User: The target is Stage V sporulation protein G from Bacillota. Where does this nanobody sit on it?

Target: MKQAPDPTLTSQRETLPMQVDVKIHSLHASGPVLADASVNLNGCFAIRGVKVVEGSNGPFVSMPSYKGRDGYKDICFPCTKEFHQQFHQAVLDAYQQTLAQIPQRQQEGQSQDAPPAPEMKM

Starting nanobody: QVQLQESGGGLVQAGGSLRLSCTTSGFYDDIYRLSWFRQAPGEEREFVGRIEVLYNVTRYADSVKGRFTISRDNAKNTFYLQMNSLKTEDTAVYYCAAEVYGELEPYWGQGTQVTVSS

Computed backbone of the complex, before any changes:
Amino acid sequence: MKQAPDPTLTSQRETLPMQVDVKIHSLHASGPVLADASVNLNGCFAIRGVKVVEGSNGPFVSMPSYKGRDGYKDICFPCTKEFHQQFHQAVLDAYQQTLAQIPQRQQEGQSQDAPPAPEMKM
Amino acid sequence: QVQLQESGGGLVQAGGSLRLSCTTSGFYDDIYRLSWFRQAPGEEREFVGRIEVLYNVTRYADSVKGRFTISRDNAKNTFYLQMNSLKTEDTAVYYCAAEVYGELEPYWGQGTQVTVSS
């Protein structure tokens, strides 16, 4: 029948807006690691071991990694530019929002999360 | 085919400077991370520094922090490692490695020798 499939990227049902939900588990007062976070994608995929790290141009997002033969490699990562921007921004926004709530959170005792899960090796 | 190539190595006296280049002909616009590593004979390859390209953020190993700087020139599809205040301990083969969108493994250059004499 008419089913002229639209094979282009405008097969529109296939665009990749993903819901990125971030939870900041802890904040660090000093050191290169500023925060520990987890990320949930579309409510159905969880990533632990995401970190906010101090960089030369401000904080940035570090993915969980393992030590390979040629140094550390990310275990998982955004593999398109658009999603990389979205992911990075979502984590940094959550971090900034958590920083902005510190006086409020201290009054409410909301920062009760346990220490981070197993530390990643370098 | 050579997909990533370092250049600019050579012999330099301690206290001197040298600039390495890392150039690609095929995937420059898709590189999201460029790292420099070095390896001296008989030693493990060690991290020197990297640039997170999307955010223009650099990080360095403690041993080179303050002396080495990573930069780029988009018109030439080239990344640079500026090495100042060189020490004999910096003698090594230097490699760049590029992580590229859509690829599971990084591309590695073949290396360029840097020798720092006292």

Model: The site includes the target's loop around Ser56, a strand bearing Phe60, a charged stretch from Asp70 to Asp74, and a loop leading into the helix with His84 and His88. All structures and outcomes here are computed, not measured.

User: What about editing the binder's glutamate 52 to aspartate and tyrosine 55 to arginine? Glu52 rests on target Phe60; Tyr55 packs against and hydrogen-bonds to target His84 and His88.

Model: The variant ranks worse than the start, which remains the running best. No reliable pose emerges to show which edit matters.

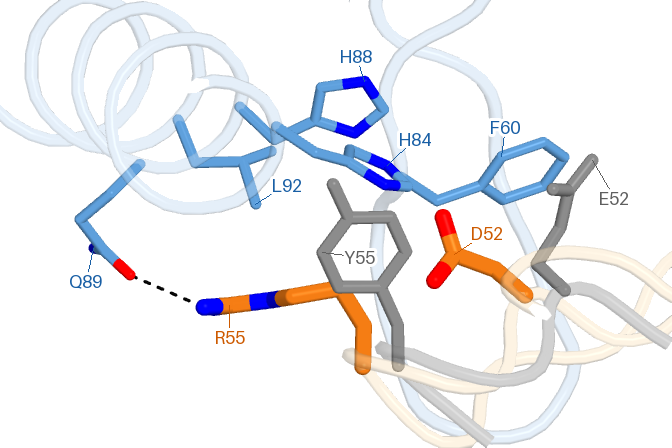
Binder glutamate 52 to aspartate and tyrosine 55 to arginine, old side chains gray and new orange, with target Phe60, His84 and His88 in blue. Throughout, dashed lines are the polar contacts of just the one model drawn; the discussion ignores those that don't recur across predictions.

User: And leucine 54 to glutamine with tyrosine 55 to glycine? Leu54 touches target Lys81, His84 and Gln85, on the helix Tyr55 contacts.

Model: Predicted binding is weaker. The pose is uncertain, but both edits remove nonpolar surface that may cover the helix.

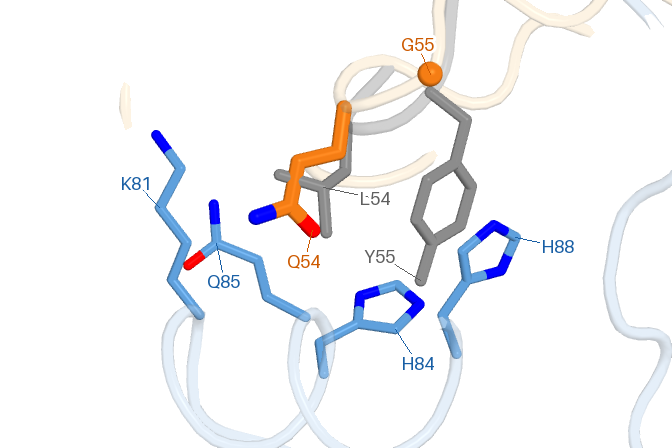
Leucine 54 to glutamine and tyrosine 55 to glycine, overlaid on the earlier pose, with target His84 and His88.

User: Tyrosine 101 to valine? This CDR3 ring lies against target Cys79, Thr80, Lys81 and His84, hydrogen-bonding to the histidine.

Model: It ranks far worse, with no dependable placement. Valine is probably too short to span that surface, and it has no hydroxyl.

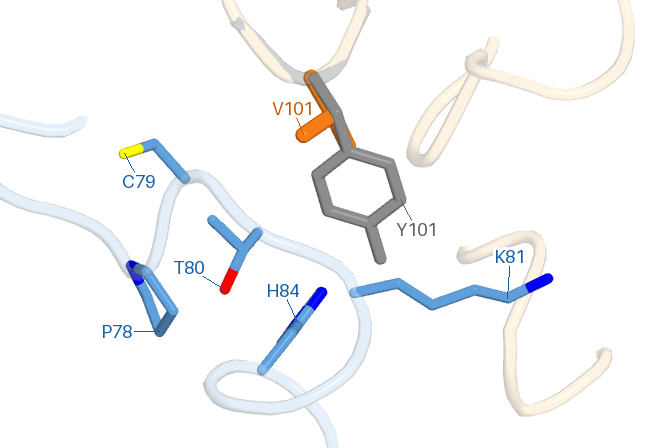
Tyrosine 101 to valine, overlaid on the earlier pose, with target Cys79 and His84.

User: Leucine 54 to arginine with glutamate 103 to tyrosine? Leu54 meets the target helix; Glu103 only grazes target Phe77.

Model: This is a poorer predicted binder, and its contacts are unresolved. A positive charge near target Lys81 could be unfavorable, though neither edit is isolated.

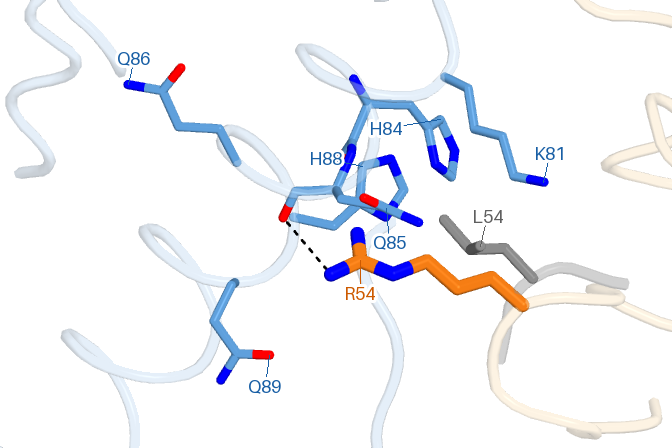
Leucine 54 to arginine, with target Lys81, His84 and Gln85.

User: Tyrosine 101 to arginine, replacing the ring against target Lys81 and His84?

Model: Predicted binding is far weaker, and the pose is unclear. Arginine has length, but may pack poorly here and repel the lysine.

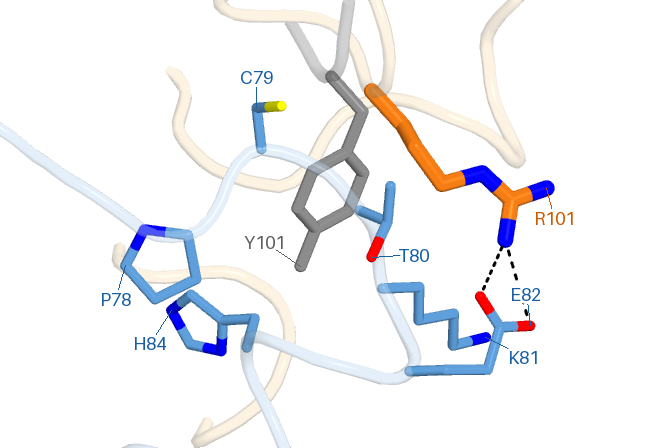
Tyrosine 101 to arginine, with target Lys81 and His84.

User: What if tyrosine 32 to phenylalanine accompanies tyrosine 101 to arginine? Both tyrosines touch target His84.

Model: The pair is far inferior by the score, without a trustworthy pose. The arginine edit alone could account for that.

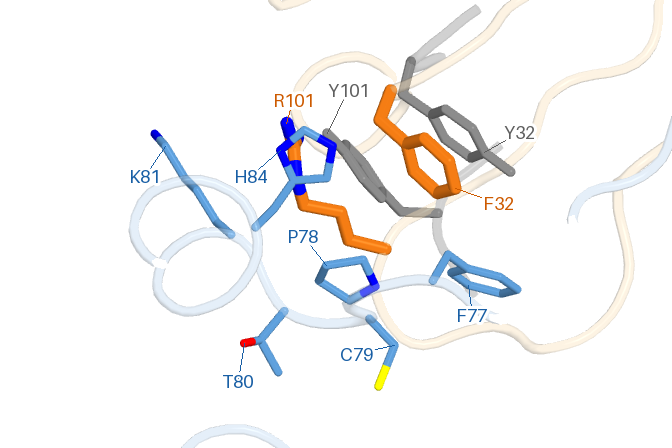
Tyrosine 32 to phenylalanine and tyrosine 101 to arginine, with target Phe77 and His84.

User: Threonine 58 to tyrosine? Its backbone and side chain hydrogen-bond to target Ser56.

Model: It ranks about the same and is not kept. The pose shifts and only the backbone bond survives, suggesting the side-chain bond is dispensable.

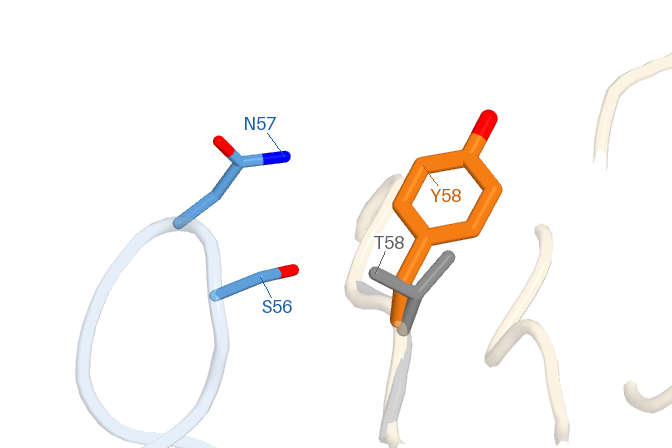
Threonine 58 to tyrosine, with target Ser56 and Asn57.

User: And tyrosine 55 to arginine alone, replacing the ring on target His84 and His88?

Model: Predicted binding is essentially unchanged, so the running best stands. In a shifted pose, binder Arg55 hydrogen-bonds to target Gln89 and, through its backbone, Asn57, while touching Leu92. These contacts may compensate, which implicates the aspartate edit, or the combination, in the earlier pairing.

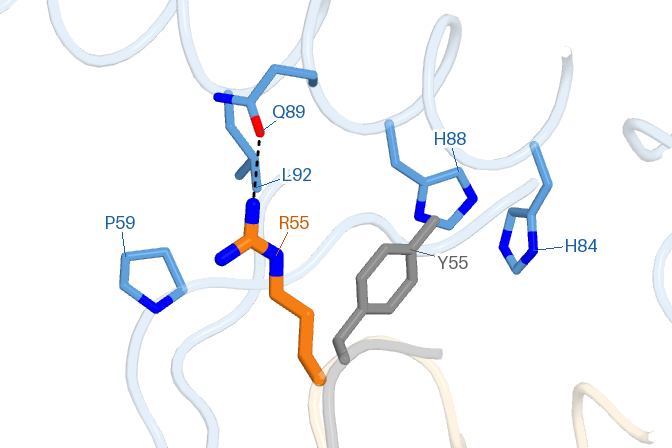
Tyrosine 55 to arginine, with target His88, Gln89 and Leu92.

User: Leucine 54 to glutamine, tyrosine 55 to histidine and asparagine 56 to histidine? The first two contact the target helix; Asn56's backbone bonds to target Asn57.

Model: The variant is predicted to bind more weakly. Reduced helix packing is plausible, but no firm pose supports an explanation.

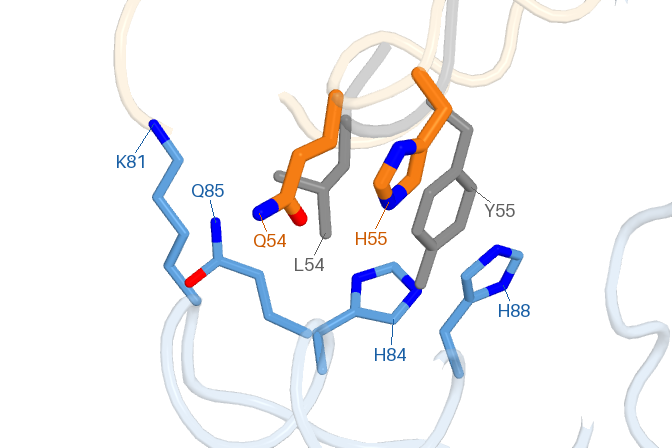
Leucine 54 to glutamine and tyrosine 55 to histidine, overlaid on the earlier pose, with target His84 and His88.

User: Tyrosine 101 to threonine, where the ring spans target Cys79 and His84?

Model: It ranks far worse and cannot be placed reliably. A hydroxyl on a short side chain apparently cannot replace tyrosine's reach and flat surface.

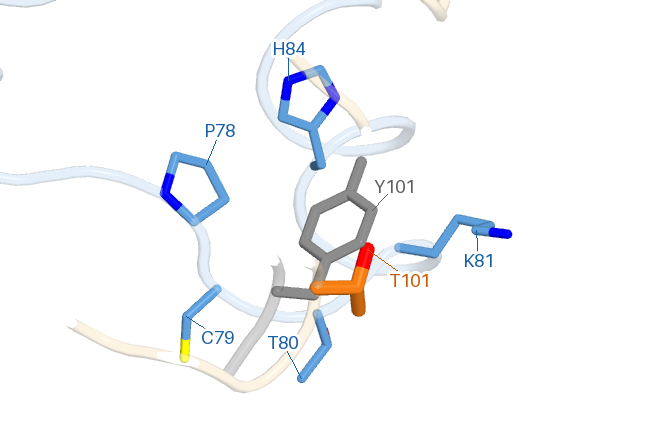
Tyrosine 101 to threonine, with target Cys79 and His84.

User: Valine 57 to tyrosine? Valine sits against target Gly55 and Phe60.

Model: It is about level by the score and is not kept. Tyrosine retains both partners, but the pose moves: binder Arg50 gains a hydrogen bond to target Tyr72's backbone, while binder Thr58 loses its backbone bond to target Ser56. These may cancel.

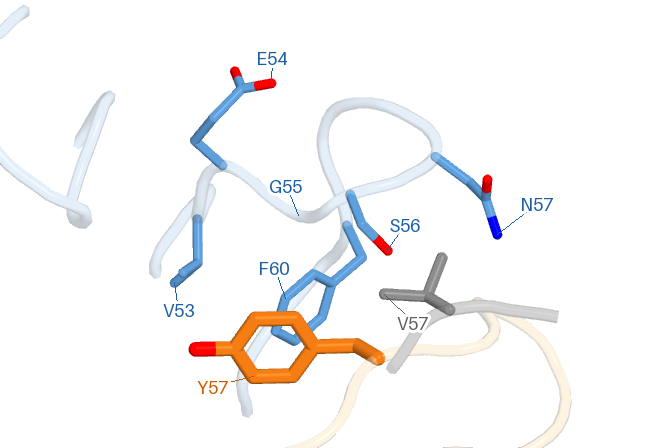
Valine 57 to tyrosine, with target Gly55 and Phe60.

User: Asparagine 56 to valine with tyrosine 101 to valine? The former bonds to target Asn57, and the latter covers the target's His84 patch.

Model: This is a far poorer predicted binder, with uncertain geometry. Losing Tyr101 probably suffices, as it does alone.

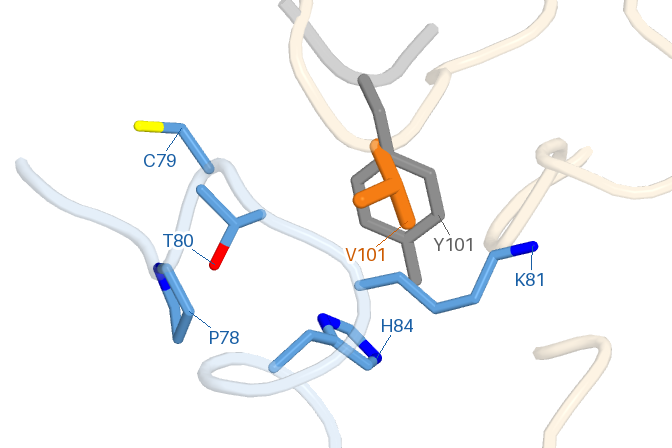
Tyrosine 101 to valine, with target Thr80, Lys81 and His84.

User: Tyrosine 32 to glycine, arginine 33 to threonine and tyrosine 55 to threonine? Both rings touch target His84, and Arg33 forms a salt bridge with target Asp74.

Model: Predicted binding is far weaker, and no convincing pose appears. Lost aromatic packing and lost charge pairing could both contribute.

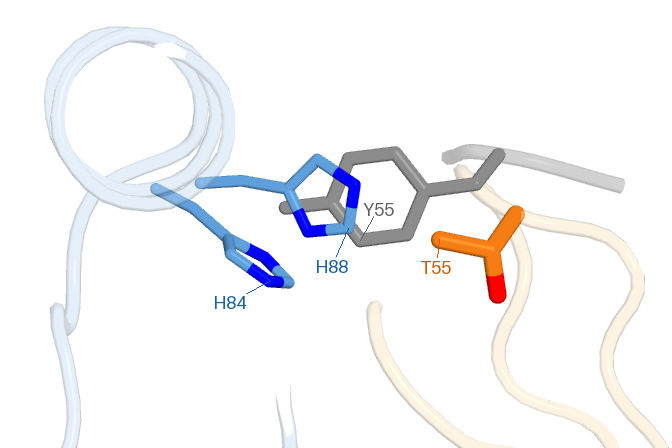
Tyrosine 55 to threonine, with target His84 and His88.

User: Leucine 54 to glutamine, asparagine 56 to glutamine and tyrosine 101 to lysine? Leu54 and Tyr101 share target Lys81 and His84; Asn56 meets target Asn57.

Model: It ranks far worse. Its contacts are unknown, but the drop matches every other variant lacking Tyr101.

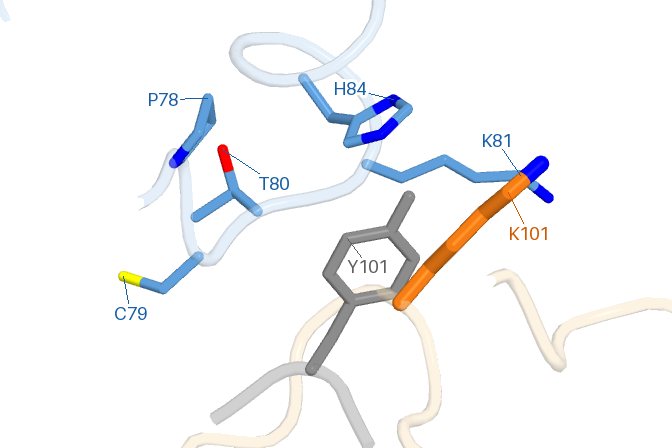
Tyrosine 101 to lysine, with target Lys81 and His84.

User: Tyrosine 32 to tryptophan? This CDR1 residue leans on target His84.

Model: The variant is predicted to bind more tightly and becomes the running best. Tryptophan keeps that contact and also reaches target Phe77, so its larger ring probably buries more nonpolar surface.

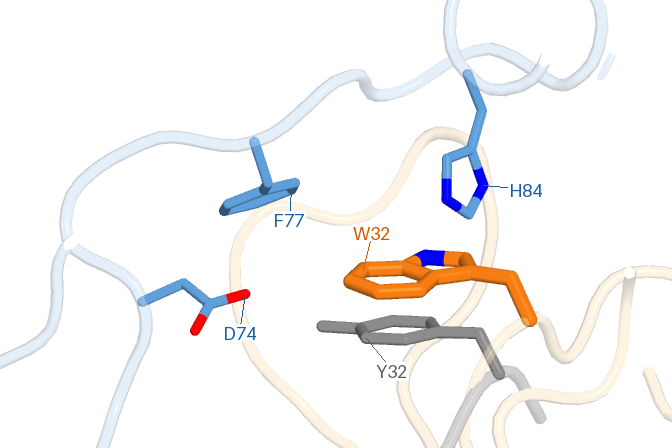
Tyrosine 32 to tryptophan, with target Phe77 and His84.

User: On that design, valine 57 to serine with glycine 102 to tyrosine? Val57 touches target Gly55 and Phe60; Gly102 bonds backbone to backbone with target Cys79.

Model: It ranks better, and both edits carry forward. Binder Ser57 still touches target Phe60 and hydrogen-bonds to target Ser56's backbone. Binder Tyr102 keeps the backbone bond and adds packing against target Thr80. Either the small hydroxyl beside the loop or the added ring could explain the gain.

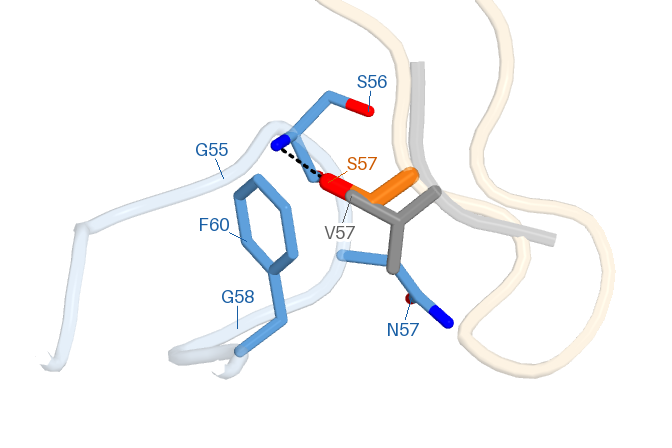
Valine 57 to serine, with target Ser56 and Phe60.

User: Arginine 33 to tryptophan, at the salt bridge with target Asp74?

Model: That is far inferior by the score and is dropped. Tryptophan hardly reaches the aspartate, and the pose shifts. Binder Arg50 takes over the bridge, binder Glu52 moves from target Phe60 to His84, and binder Tyr55 and Ser57 lose hydrogen bonds to the target's Ser56 loop. Arg33's pairing probably holds the binder in register.

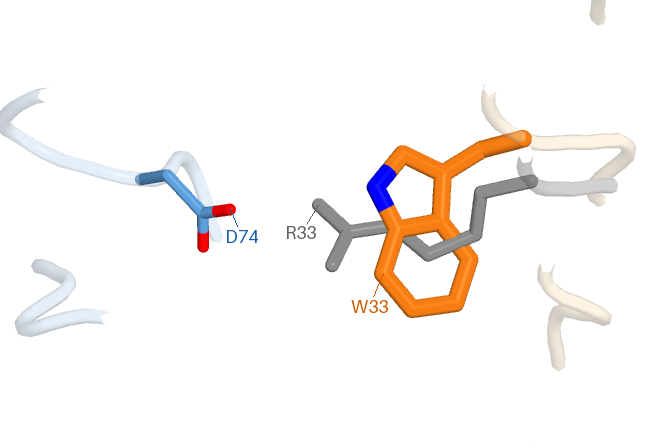
Arginine 33 to tryptophan, with target Asp74.

User: Leucine 54 to asparagine, leucine 104 to isoleucine and proline 106 to aspartate? Leu54 now contacts target His84 and Gln85, Leu104 brushes target Phe77, and Pro106 has no consistent partner.

Model: Predicted binding is stronger, making this the running best. Binder Asp106 forms a salt bridge with target Lys73, while Asn54 and Ile104 only skim the target. Binder Phe37 gains contact with target Asp70, and binder Tyr55 with target Leu92 and Val61's backbone. Binder Tyr101 loses its hydrogen bond to target His84. The new charge pair is a plausible cause, but no variant isolates it.

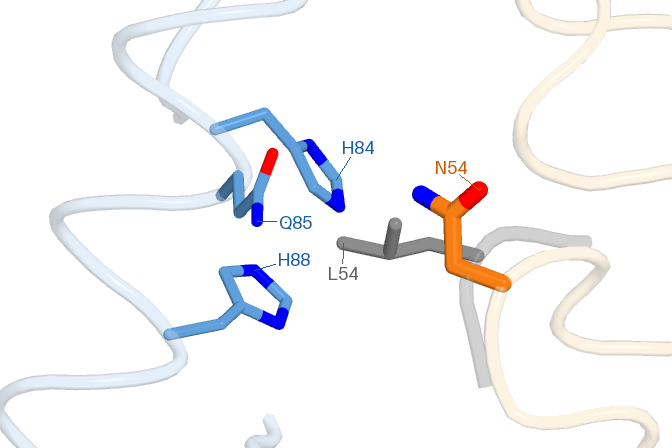
Leucine 54 to asparagine, with target His84 and Gln85.

User: Which design is best overall?

Model: That one, which ranks far better than the start and has a confidently predicted interface. It carries Trp32, Asn54, Ser57, Tyr102, Ile104 and Asp106.

Final nanobody: QVQLQESGGGLVQAGGSLRLSCTTSGFYDDIWRLSWFRQAPGEEREFVGRIEVNYNSTRYADSVKGRFTISRDNAKNTFYLQMNSLKTEDTAVYYCAAEVYYEIEDYWGQGTQVTVSS

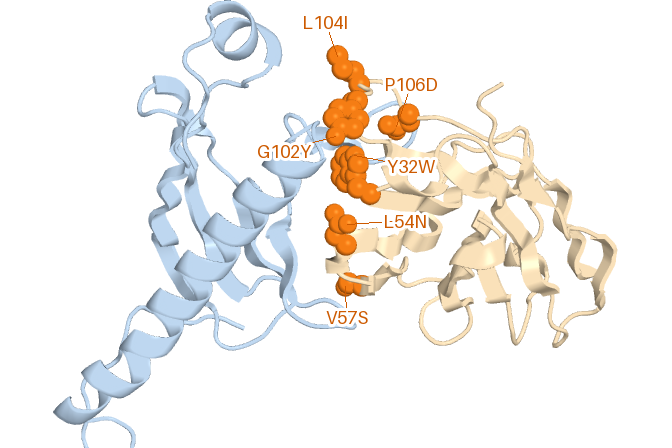
The final complex, target pale blue and binder pale orange, with side chains that differ from the start as orange spheres.

User: What does this target want from a binder?

Model: The predictions favor aromatic packing around target His84, especially from binder Tyr101 and a tryptophan at 32 that also reaches target Phe77. Tyr101's ring seems more important than its hydrogen bond, which the best design lacks. They also favor complementary charges: binder Arg33 opposite target Asp74 and, less directly supported, binder Arg45 and Asp106 opposite target Asp70 and Lys73.

Binder Ser57 and Tyr102 are favored as a pair, and Asn54, Ile104 and Asp106 as a group. Arginine at binder position 55, or tyrosine at 57 or 58, is tolerated without gain. The predictions argue against short or positive side chains at 101, tryptophan at 33, and changing Tyr55 together with other interface residues.